# Shaping a nanobody against an OmpA-like domain

The target is a bacterial OmpA-like domain-containing protein, and the binder is a 116-residue nanobody. All structures and binding effects here are predicted in silico rather than measured.

Target sequence: MQSTAALKNIAKFLNANPEKKYLIVGHTDNVGDFDANIKLSTDRANAIVNVLVNKYSVNAAQLKAYGVGSTSPVANNATDDGTAINRRVEIVEQ

Starting nanobody: EVQLVESGGGLVQAGGSLGLSCSASGLREPIIAMGWYRQAPGKQREFVARIYESGYIYYADTVKGRFTISRDNAKNTVYLQMNSLKPEDTAVYYCSSEEVLFDEYWGQGTLVTVSS

A model of the two together, with the target as the first chain:
């Protein structure tokens, strides 16, 4: 359960820094419909915020969720390794 | 341990219908999407349908208008209603689920055979 360990670590970090605010930003690779990827990344970011707040006791005021779809790749979408890297969530200090 | 169990596969004549279901158990984190893929003999696994937690639904062009995906969030169960079946729909159908931080799970598959 890699997701559970990551969420616990994120919550621990956020709760140790209660006065700081962060953006949860969802990203996709470029596979599939562009607008569907915007919605998917947005839904994922919102679900992450919801579970951090509701299950892991993070203060909702610390977090905002956004999805940017495939608009900000960090690796080559023409390769399997690159698309896997681009499917990610970033935590960005405001 | 996360387990996805498909059911509903079988033999059907062209033009007929089948309903597939898939139940997920052992989940620890929210699922962002569930879906169906299929693999015909000698072919690569291909996307069929996906349903997101928000209710957004996406279909492959080859099944639009014939297949309907739906989900029961309370039971972590996804369904695929397949109508107007064609011999080219013959494949092993796999259920998939994706957790919020990209962990992906697959079922063992259920065989659908469409005879002419």
């Amino acid at each position: 359960m890699q997701s559970t360990a990551a969420l616990k670590n994120i919550a621990k970090f956020l709760n140790a820094n209660p006065e700081k605010k962060y953006l949860i930003v969802g990203h996709t690779d470029n596979v599939g419909d562009f607008d569907a990827n915007i919605k998917l990344s947005t839904d994922r970011a919102n679900a992450i915020v919801n579970v951090l707040v509701n299950k892991y006791s993070v203060n909702a005021a610390q977090l905002k969720a956004y999805g940017v779809g495939s608009t900000s790749p960090v690796a080559n979408n023409a390769t399997d390794d690159g698309t896997a890297i681009n499917r990610r969530v970033e935590i960005v200090e405001q | 341990e996360v387990q996805l169990v498909e059911s509903g596969g079988g033999l059907v004549q062209a033009g007929g219908s089948l309903g597939l279901s898939c139940s997920a158990s052992g989940l620890r984190e929210p699922i962002i999407a569930m879906g169906w893929y299929r693999q015909a003999p000698g072919k690569q696994r291909e996307f069929v349908a996906r349903i997101y937690e928000s209710g957004y639904i996406y279909y492959a062009d080859t099944v639009k208008g014939r297949f309907t995906i739906s989900r029961d969030n309370a039971k972590n169960t996804v369904y695929l209603q397949m109508n107007s079946l064609k011999p080219e729909d013959t494949a092993v159908y796999y259920c998939s689920s994706e957790e919020v931080l990209f962990d992906e799970y697959w079922g063992q598959g259920t065989l659908v055979t469409v005879s002419s």

The target site spans an N-terminal helix bearing Ser3 and Leu7, a helical stretch from Ala36 to Lys55, and neighbouring Arg87, Arg88 and Val89. Numbering is sequential along each chain, without an antibody scheme. Each mutant is built from and compared with the current lead, initially the starting nanobody.

## 1. Ser54Thr + Tyr105Arg

Q: What happens with Ser54Thr in CDR2 and Tyr105Arg in CDR3?

A: The mutant underperforms badly in silico and is dropped. Ser54 hydrogen-bonds to target Asp43, while Tyr105 only grazes target Met1. Threonine keeps a hydroxyl but adds a branch, and arginine adds positive charge. The mutant has no reliable pose, so contacts cannot tell us which matters.

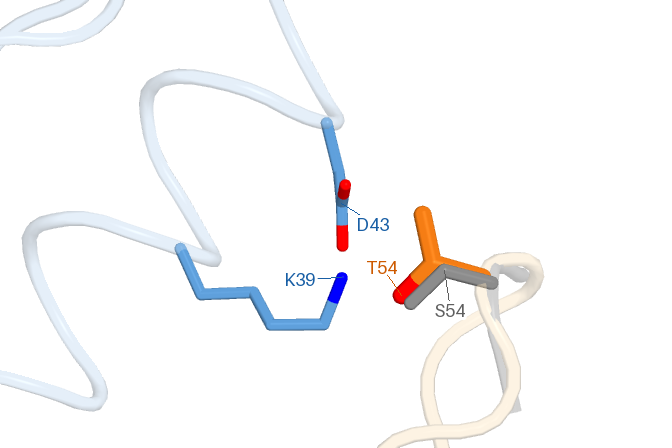
Ser54Thr laid onto the earlier pose near target Lys39 and Asp43, with the old side chain gray, the new one orange and target residues blue. The close-ups each come from a single predicted structure, whose polar contacts are dashed; the text follows the consensus of the predictions, so the two can differ.

## 2. Val100Ile + Asp103Val

Q: How does CDR3 take Val100Ile + Asp103Val?

A: We expect a stronger binder, and it becomes the current lead. Ile100 keeps valine's backbone hydrogen bond to target Arg44 and its packing on Ala47 and Ile48, and also reaches Val51. Val103 rests against target Ser3, where aspartate makes hydrogen bonds. Added nonpolar contact may explain the gain, which comes despite binder Ser54 losing its bond to target Asp43.

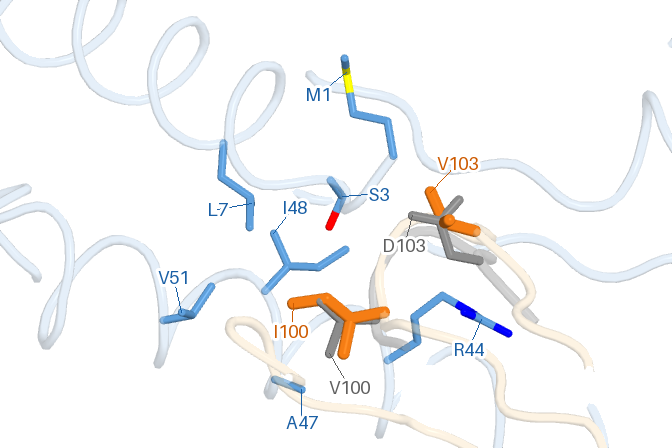
Val100Ile + Asp103Val with target Ser3, Arg44, Ala47, Ile48 and Val51.

## 3. Tyr56Leu + Glu98Asp

Q: What about shortening two side chains, with Tyr56Leu in CDR2 and Glu98Asp in CDR3?

A: Predicted binding is far weaker, so neither stays. In the current lead, Tyr56 lies against target Ala36 and Glu98 forms a salt bridge with target Arg44. Aspartate keeps the charge but may fall short, and leucine lacks the flat ring. No dependable pose emerges to check either idea.

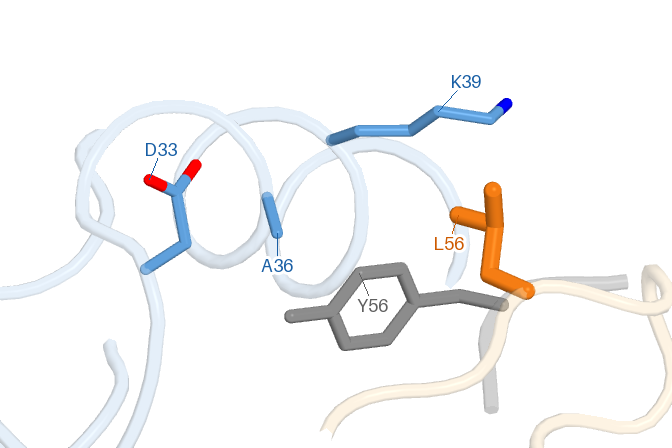
Tyr56Leu near target Asp33, Ala36 and Lys39.

## 4. Arg28Thr + Pro30Ile + Glu99Asp + Phe102Gly

Q: Suppose CDR1 receives Arg28Thr + Pro30Ile, and CDR3 Glu99Asp + Phe102Gly?

A: This mutant underperforms by a wide margin in silico and is discarded. The pose shifts: Thr28 loses arginine's contacts with target Gln2 and Lys55, and Ile30 leaves proline's place on target Val51. Asp99 still bonds to target Ser3 and Arg44. Phe102 covers target Arg44, Arg87, Arg88 and Val89, whereas glycine merely brushes Arg44 and Arg87. Losing that ring is a likely contributor.

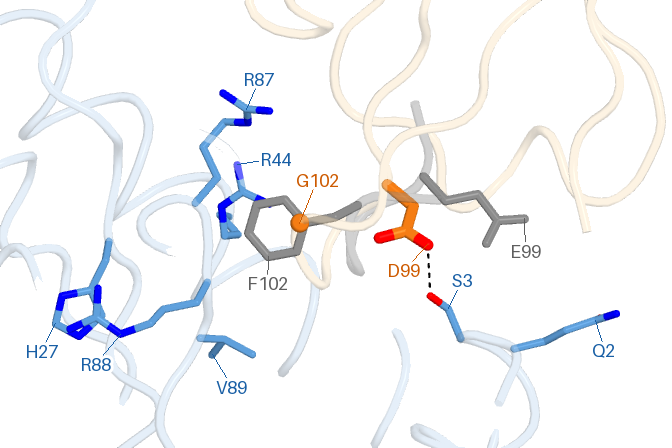
Phe102Gly + Glu99Asp with target Ser3, Arg44, Arg87, Arg88 and Val89.

## 5. Arg28Val + Ile32Phe + Glu99Asp + Glu104Asp

Q: And Arg28Val + Ile32Phe in CDR1, with Glu99Asp + Glu104Asp in CDR3?

A: This one outperforms the current lead in silico and replaces it. Val28 moves its contact from target Gln2 to Met1 and keeps the backbone bond to Lys55, perhaps benefiting from shedding a positive charge near that lysine. Phe32 covers target Asp43 and Arg44 as isoleucine does, but gives up Leu40, which binder Tyr56 picks up. Asp99 retains bonds to target Ser3 and Arg44, and position 104 has no lasting contact either way. No single change can take the credit.

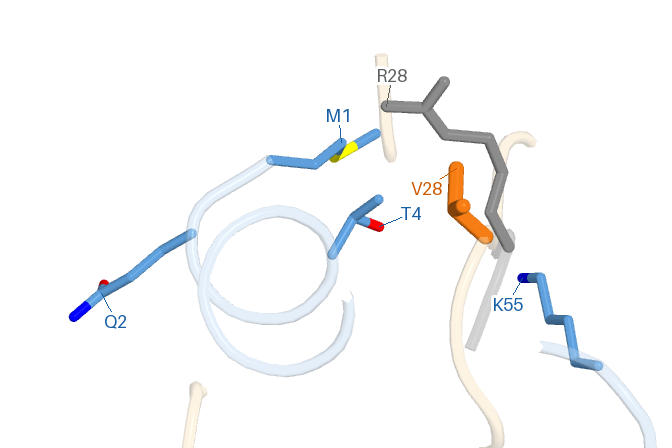
Arg28Val beside target Met1, Gln2, Thr4 and Lys55.

## 6. Val28Thr + Glu53Val + Phe102Pro + Val103Asn

Q: What follows from Val28Thr + Glu53Val + Phe102Pro + Val103Asn, spread over all three loops?

A: The expected result is a weaker binder, which is set aside. Thr28 and Asn103 trade packing for hydrogen bonds to target Thr4 and Ser3, respectively, while position 53 stays off the interface. Pro102 touches phenylalanine's three target arginines but misses Val89, and binder Leu101 loses target Ile48. The new polar bonds apparently do not repay the lost packing.

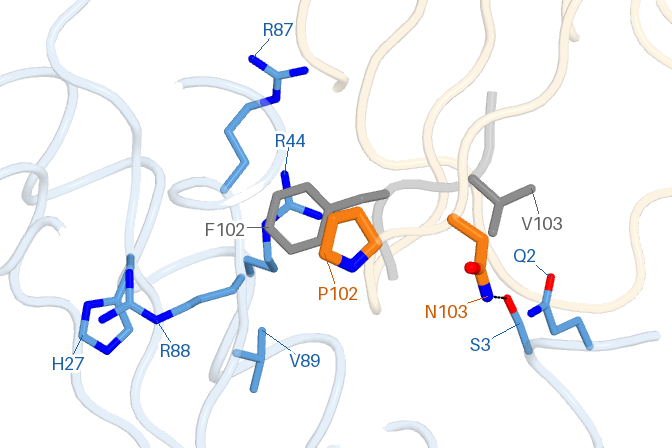
Phe102Pro + Val103Asn with target Ser3, Arg44, Arg87, Arg88 and Val89.

## 7. Gly26Arg + Tyr52Arg

Q: How do two arginines fare, Gly26Arg in CDR1 and Tyr52Arg in CDR2?

A: They underperform severely in silico and are not kept. Arg26 loses glycine's faint contact with target Met1. Arg52 lies on target Leu40, as tyrosine does, but brings its positive charge close to target Arg44 and Arg87, making repulsion a plausible cause. Binder Tyr56 also loses its contact with target Leu40.

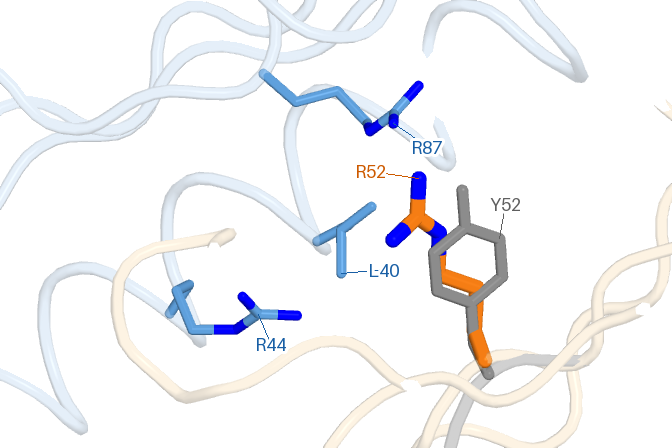
Tyr52Arg near target Leu40, Arg44 and Arg87, with the old binder laid onto the new pose.

## 8. Phe32Met + Phe102Trp

Q: What if two interface phenylalanines give way, through Phe32Met + Phe102Trp?

A: Predicted binding is about the same, and the current lead stands. Met32 keeps target Arg44 and exchanges Asp43 for Ala47. Trp102 covers the same target Arg44, Arg87, Arg88 and Val89 as phenylalanine. Both replacements are large and mostly nonpolar, which probably suits the long carbon stretches of those arginines.

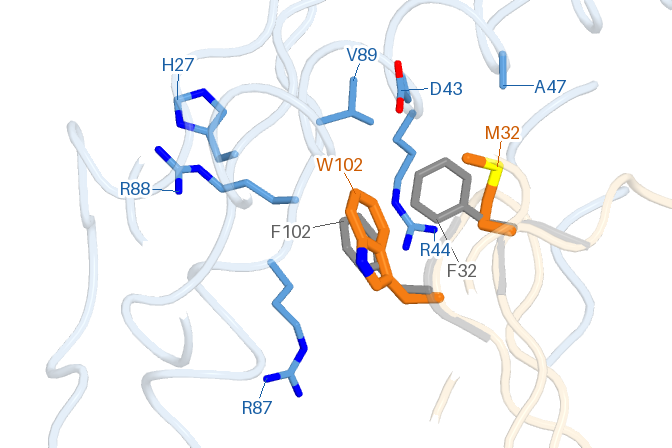
Phe102Trp + Phe32Met with target Asp43, Arg44, Ala47, Arg87, Arg88 and Val89.

## 9. Tyr56Phe + Ile100Asn

Q: What does Tyr56Phe in CDR2 do alongside Ile100Asn in CDR3?

A: A much weaker binder is expected, so we keep neither. Asn100 only skims target Arg44 and Ala47, losing isoleucine's backbone bond to Arg44 and its packing on Ile48 and Val51. The pose shifts, and the binder's ring at 56 moves from target Ala36 and Leu40 to Gly32 and Asp33. A polar amide on a hydrophobic patch is the likelier problem, though the missing hydroxyl may count too.

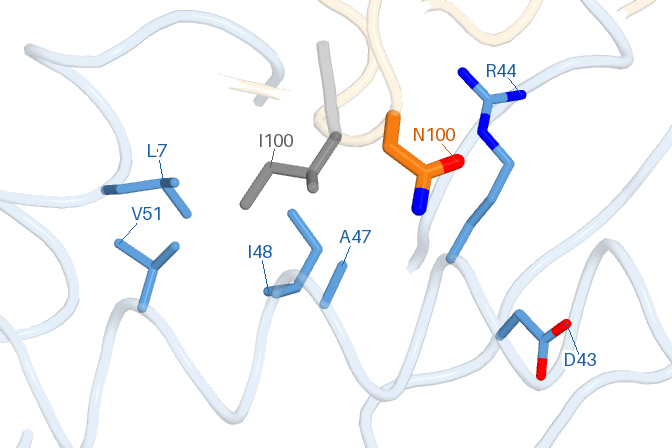
Ile100Asn near target Arg44, Ala47, Ile48 and Val51.

## 10. Ser54Tyr + Phe102Asn

Q: Can a ring be added in CDR2 and removed in CDR3, with Ser54Tyr + Phe102Asn?

A: In silico the pair underperforms heavily and is dropped. Tyr54 leans on target Asp43, which serine now hardly touches. Asn102 keeps target Arg44 and Arg87 but loses Arg88 and Val89. Like glycine and proline, it seems too small to fill phenylalanine's place.

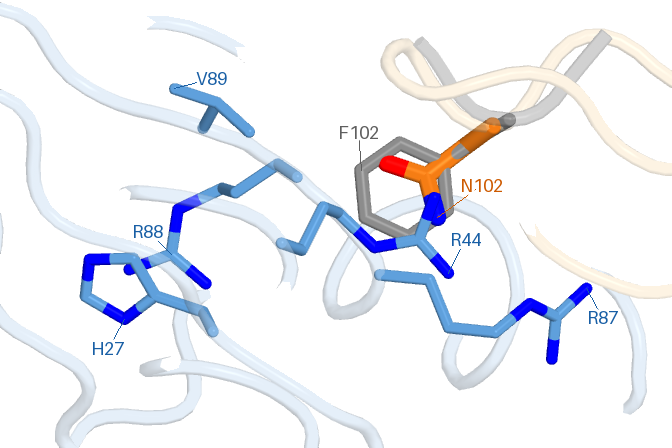
Phe102Asn beside target Arg44, Arg87, Arg88 and Val89.

## 11. Pro30Asn + Phe32Arg + Ser54Lys + Asp99Lys

Q: Where does Pro30Asn + Phe32Arg + Ser54Lys + Asp99Lys take us?

A: To a far weaker predicted binder, which goes no further. No trustworthy pose remains. The current lead sets Pro30 on target Val51 and uses both Phe32 and Asp99 at target Arg44. Making those last two positive could repel that arginine, although any of the four changes may contribute.

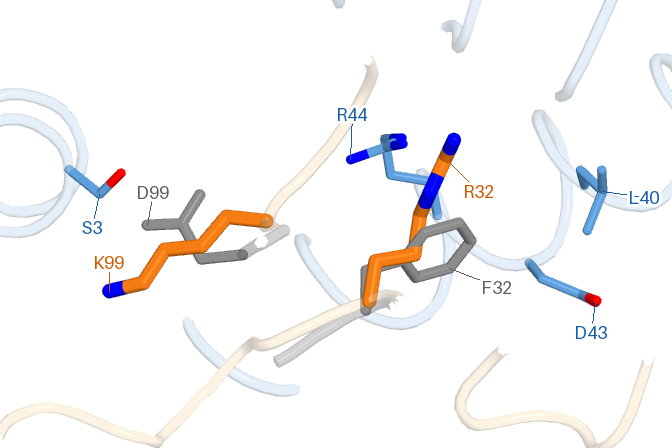
Phe32Arg + Asp99Lys laid onto the earlier pose near target Ser3, Asp43 and Arg44.

## 12. Gly26Ala + Phe32Leu + Ile100Asp + Leu101Asp

Q: How about Gly26Ala + Phe32Leu in CDR1, with Ile100Asp + Leu101Asp in CDR3?

A: The mutant underperforms drastically in silico and is discarded. It has no convincing pose. The CDR1 changes are chemically mild, but Ile100 and Leu101 together cover target Leu7, Ala47, Ile48 and Val51. Burying two carboxylates there would probably be costly, even with arginines nearby.

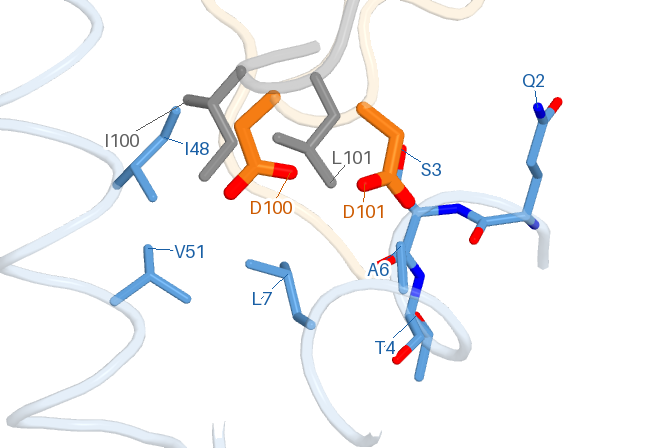
Ile100Asp + Leu101Asp laid onto the earlier pose near target Leu7, Ile48 and Val51.

## 13. Asp99Pro + Tyr105Leu

Q: What is the effect of Asp99Pro + Tyr105Leu, both in CDR3?

A: Expected binding is much weaker, and the current lead stays. No pose can be assigned with confidence. Proline cannot replace Asp99's side-chain bond to target Ser3, and may distort the backbone that bonds to target Arg44. Tyr105 scarcely meets target Met1, though it could help support the loop.

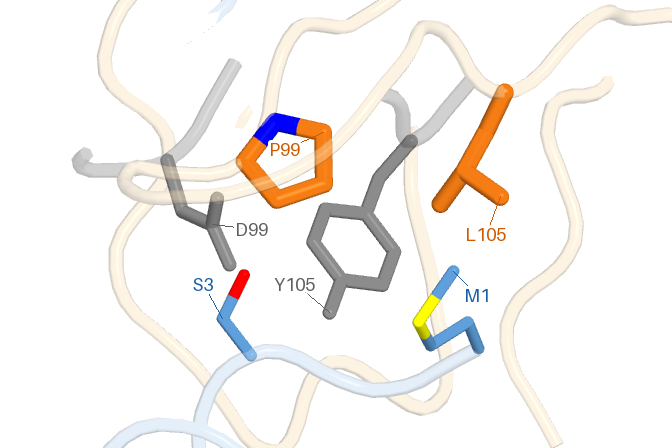
Asp99Pro + Tyr105Leu near target Met1 and Ser3.

## 14. Glu98Ile + Asp99Leu

Q: What if CDR3's adjacent acids turn hydrophobic, with Glu98Ile + Asp99Leu?

A: The mutant underperforms sharply in silico and is rejected. Its pose is uncertain, but these side chains can make neither Glu98's salt bridge with target Arg44 nor Asp99's hydrogen bond to target Ser3. This part of the loop appears to need polar groups.

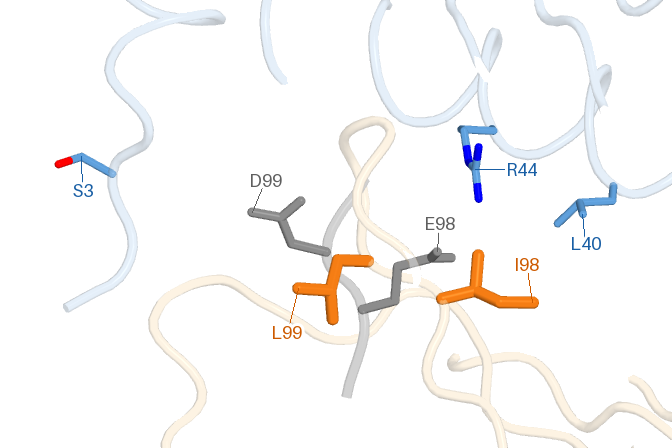
Glu98Ile + Asp99Leu near target Ser3, Leu40 and Arg44.

## 15. Tyr52Lys + Glu53Asp + Ser54Gly + Asp99Tyr

Q: How does Tyr52Lys + Glu53Asp + Ser54Gly in CDR2 combine with Asp99Tyr in CDR3?

A: Here we expect a far weaker binder, and nothing carries forward. No credible pose is found. Positions 53 and 54 make little or no contact in the current lead, so suspicion falls on the others. Lysine replaces the ring on target Leu40 with a positive charge, and tyrosine removes the acid bonded to target Ser3.

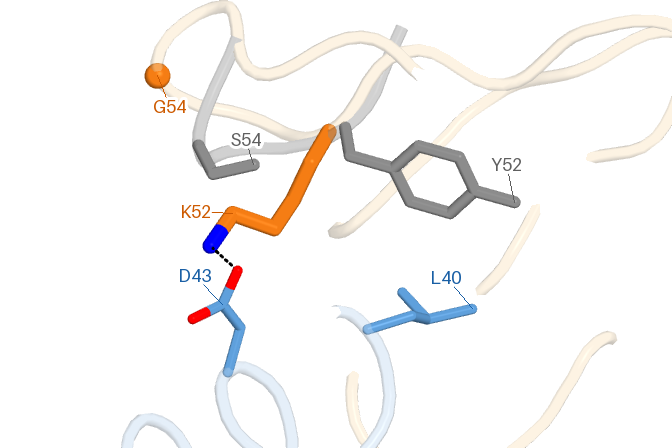
Tyr52Lys + Ser54Gly near target Leu40 and Asp43.

## 16. Phe32Gly + Tyr105His

Q: What comes of Phe32Gly in CDR1 with Tyr105His in CDR3?

A: It underperforms markedly in silico and is set aside. Phenylalanine covers target Asp43 and Arg44, but glycine only grazes Arg44, and binder Ile100 loses its backbone bond to that arginine. His105 gives up a marginal contact with target Met1. Bulk at 32 may help seat CDR3 as well as touching the target.

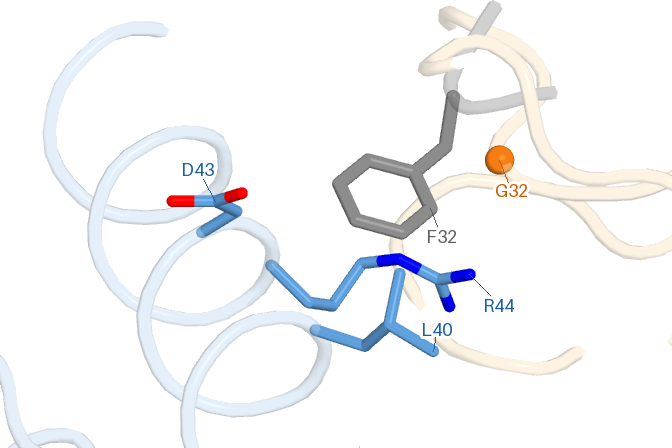
Phe32Gly beside target Leu40, Asp43 and Arg44.

## 17. Ile100Val + Tyr105Phe

Q: And if CDR3 is trimmed with Ile100Val + Tyr105Phe?

A: The mutant performs on a par in silico, leaving the current lead in place. Val100 keeps target Ile48 and the backbone bond to Arg44, but loses Ala47 and Val51. Phe105 settles on target Met1 and Gln2, closer than tyrosine. The effects may cancel, or both may be small.

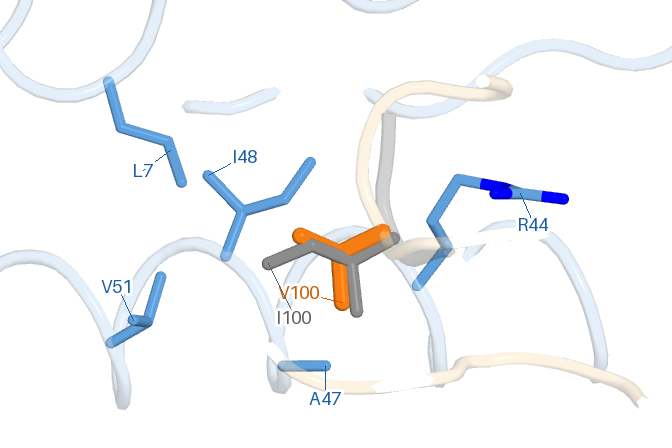
Ile100Val with target Arg44, Ala47, Ile48 and Val51.

## 18. Pro30Leu + Tyr58Met

Q: What happens with Pro30Leu in CDR1 and Tyr58Met in CDR2?

A: A stronger binder is expected, and it becomes the current lead. Leu30 keeps proline's contact with target Val51 and extends to Leu7, while position 58 has no stable contact before or after. Fuller hydrophobic coverage is the likely reason, although the changes are not separated. The gain comes even as binder Val28 loses target Met1 and Lys55.

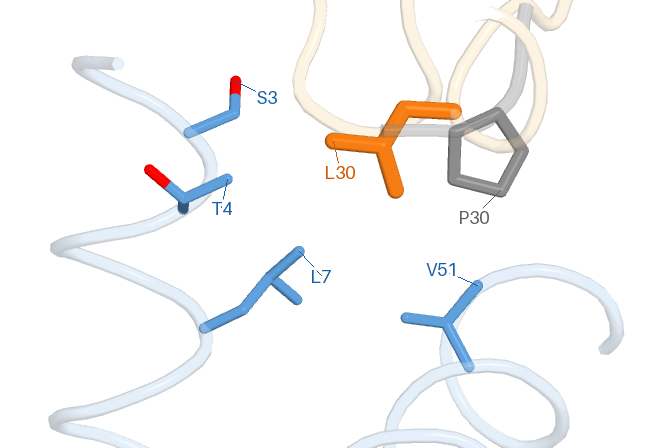
Pro30Leu near target Ser3, Thr4, Leu7 and Val51.

## What the target asks of a binder

Mutant 18 is the best overall. It has a confidently predicted interface and far outperforms the start in silico, carrying Arg28Val + Pro30Leu + Ile32Phe + Tyr58Met + Glu99Asp + Val100Ile + Asp103Val + Glu104Asp.

Final nanobody: EVQLVESGGGLVQAGGSLGLSCSASGLVELIFAMGWYRQAPGKQREFVARIYESGYIMYADTVKGRFTISRDNAKNTVYLQMNSLKPEDTAVYYCSSEDILFVDYWGQGTLVTVSS

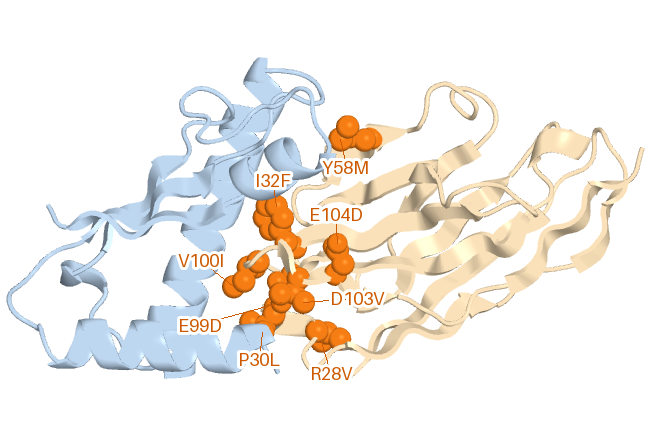
The final complex, with the target pale blue, the binder pale orange and side chains that differ from the start as orange spheres.

Every mutant combines changes, so these preferences are inferences. The predictions favor aliphatic side chains on the target's Leu7, Ala47, Ile48 and Val51 patch: leucine at binder positions 30 and 101, and isoleucine or valine at 100. Around target Arg44 they favor bulk, with phenylalanine or methionine at binder position 32 and phenylalanine or tryptophan at 102. Binder Tyr52 and Tyr56 cover target Leu40, the latter also reaching Ala36.

They also favor acids with specific partners. Binder Glu29 pairs with target Lys55, Glu98 with target Arg44, and Asp99 with target Ser3, while the binder's backbone at 99 and 100 bonds to target Arg44.

The predictions argue against positive charge near target Arg44 and Arg87, polar side chains at binder positions 100 and 101, small residues at 32 or 102, and removing the acids at 98 and 99.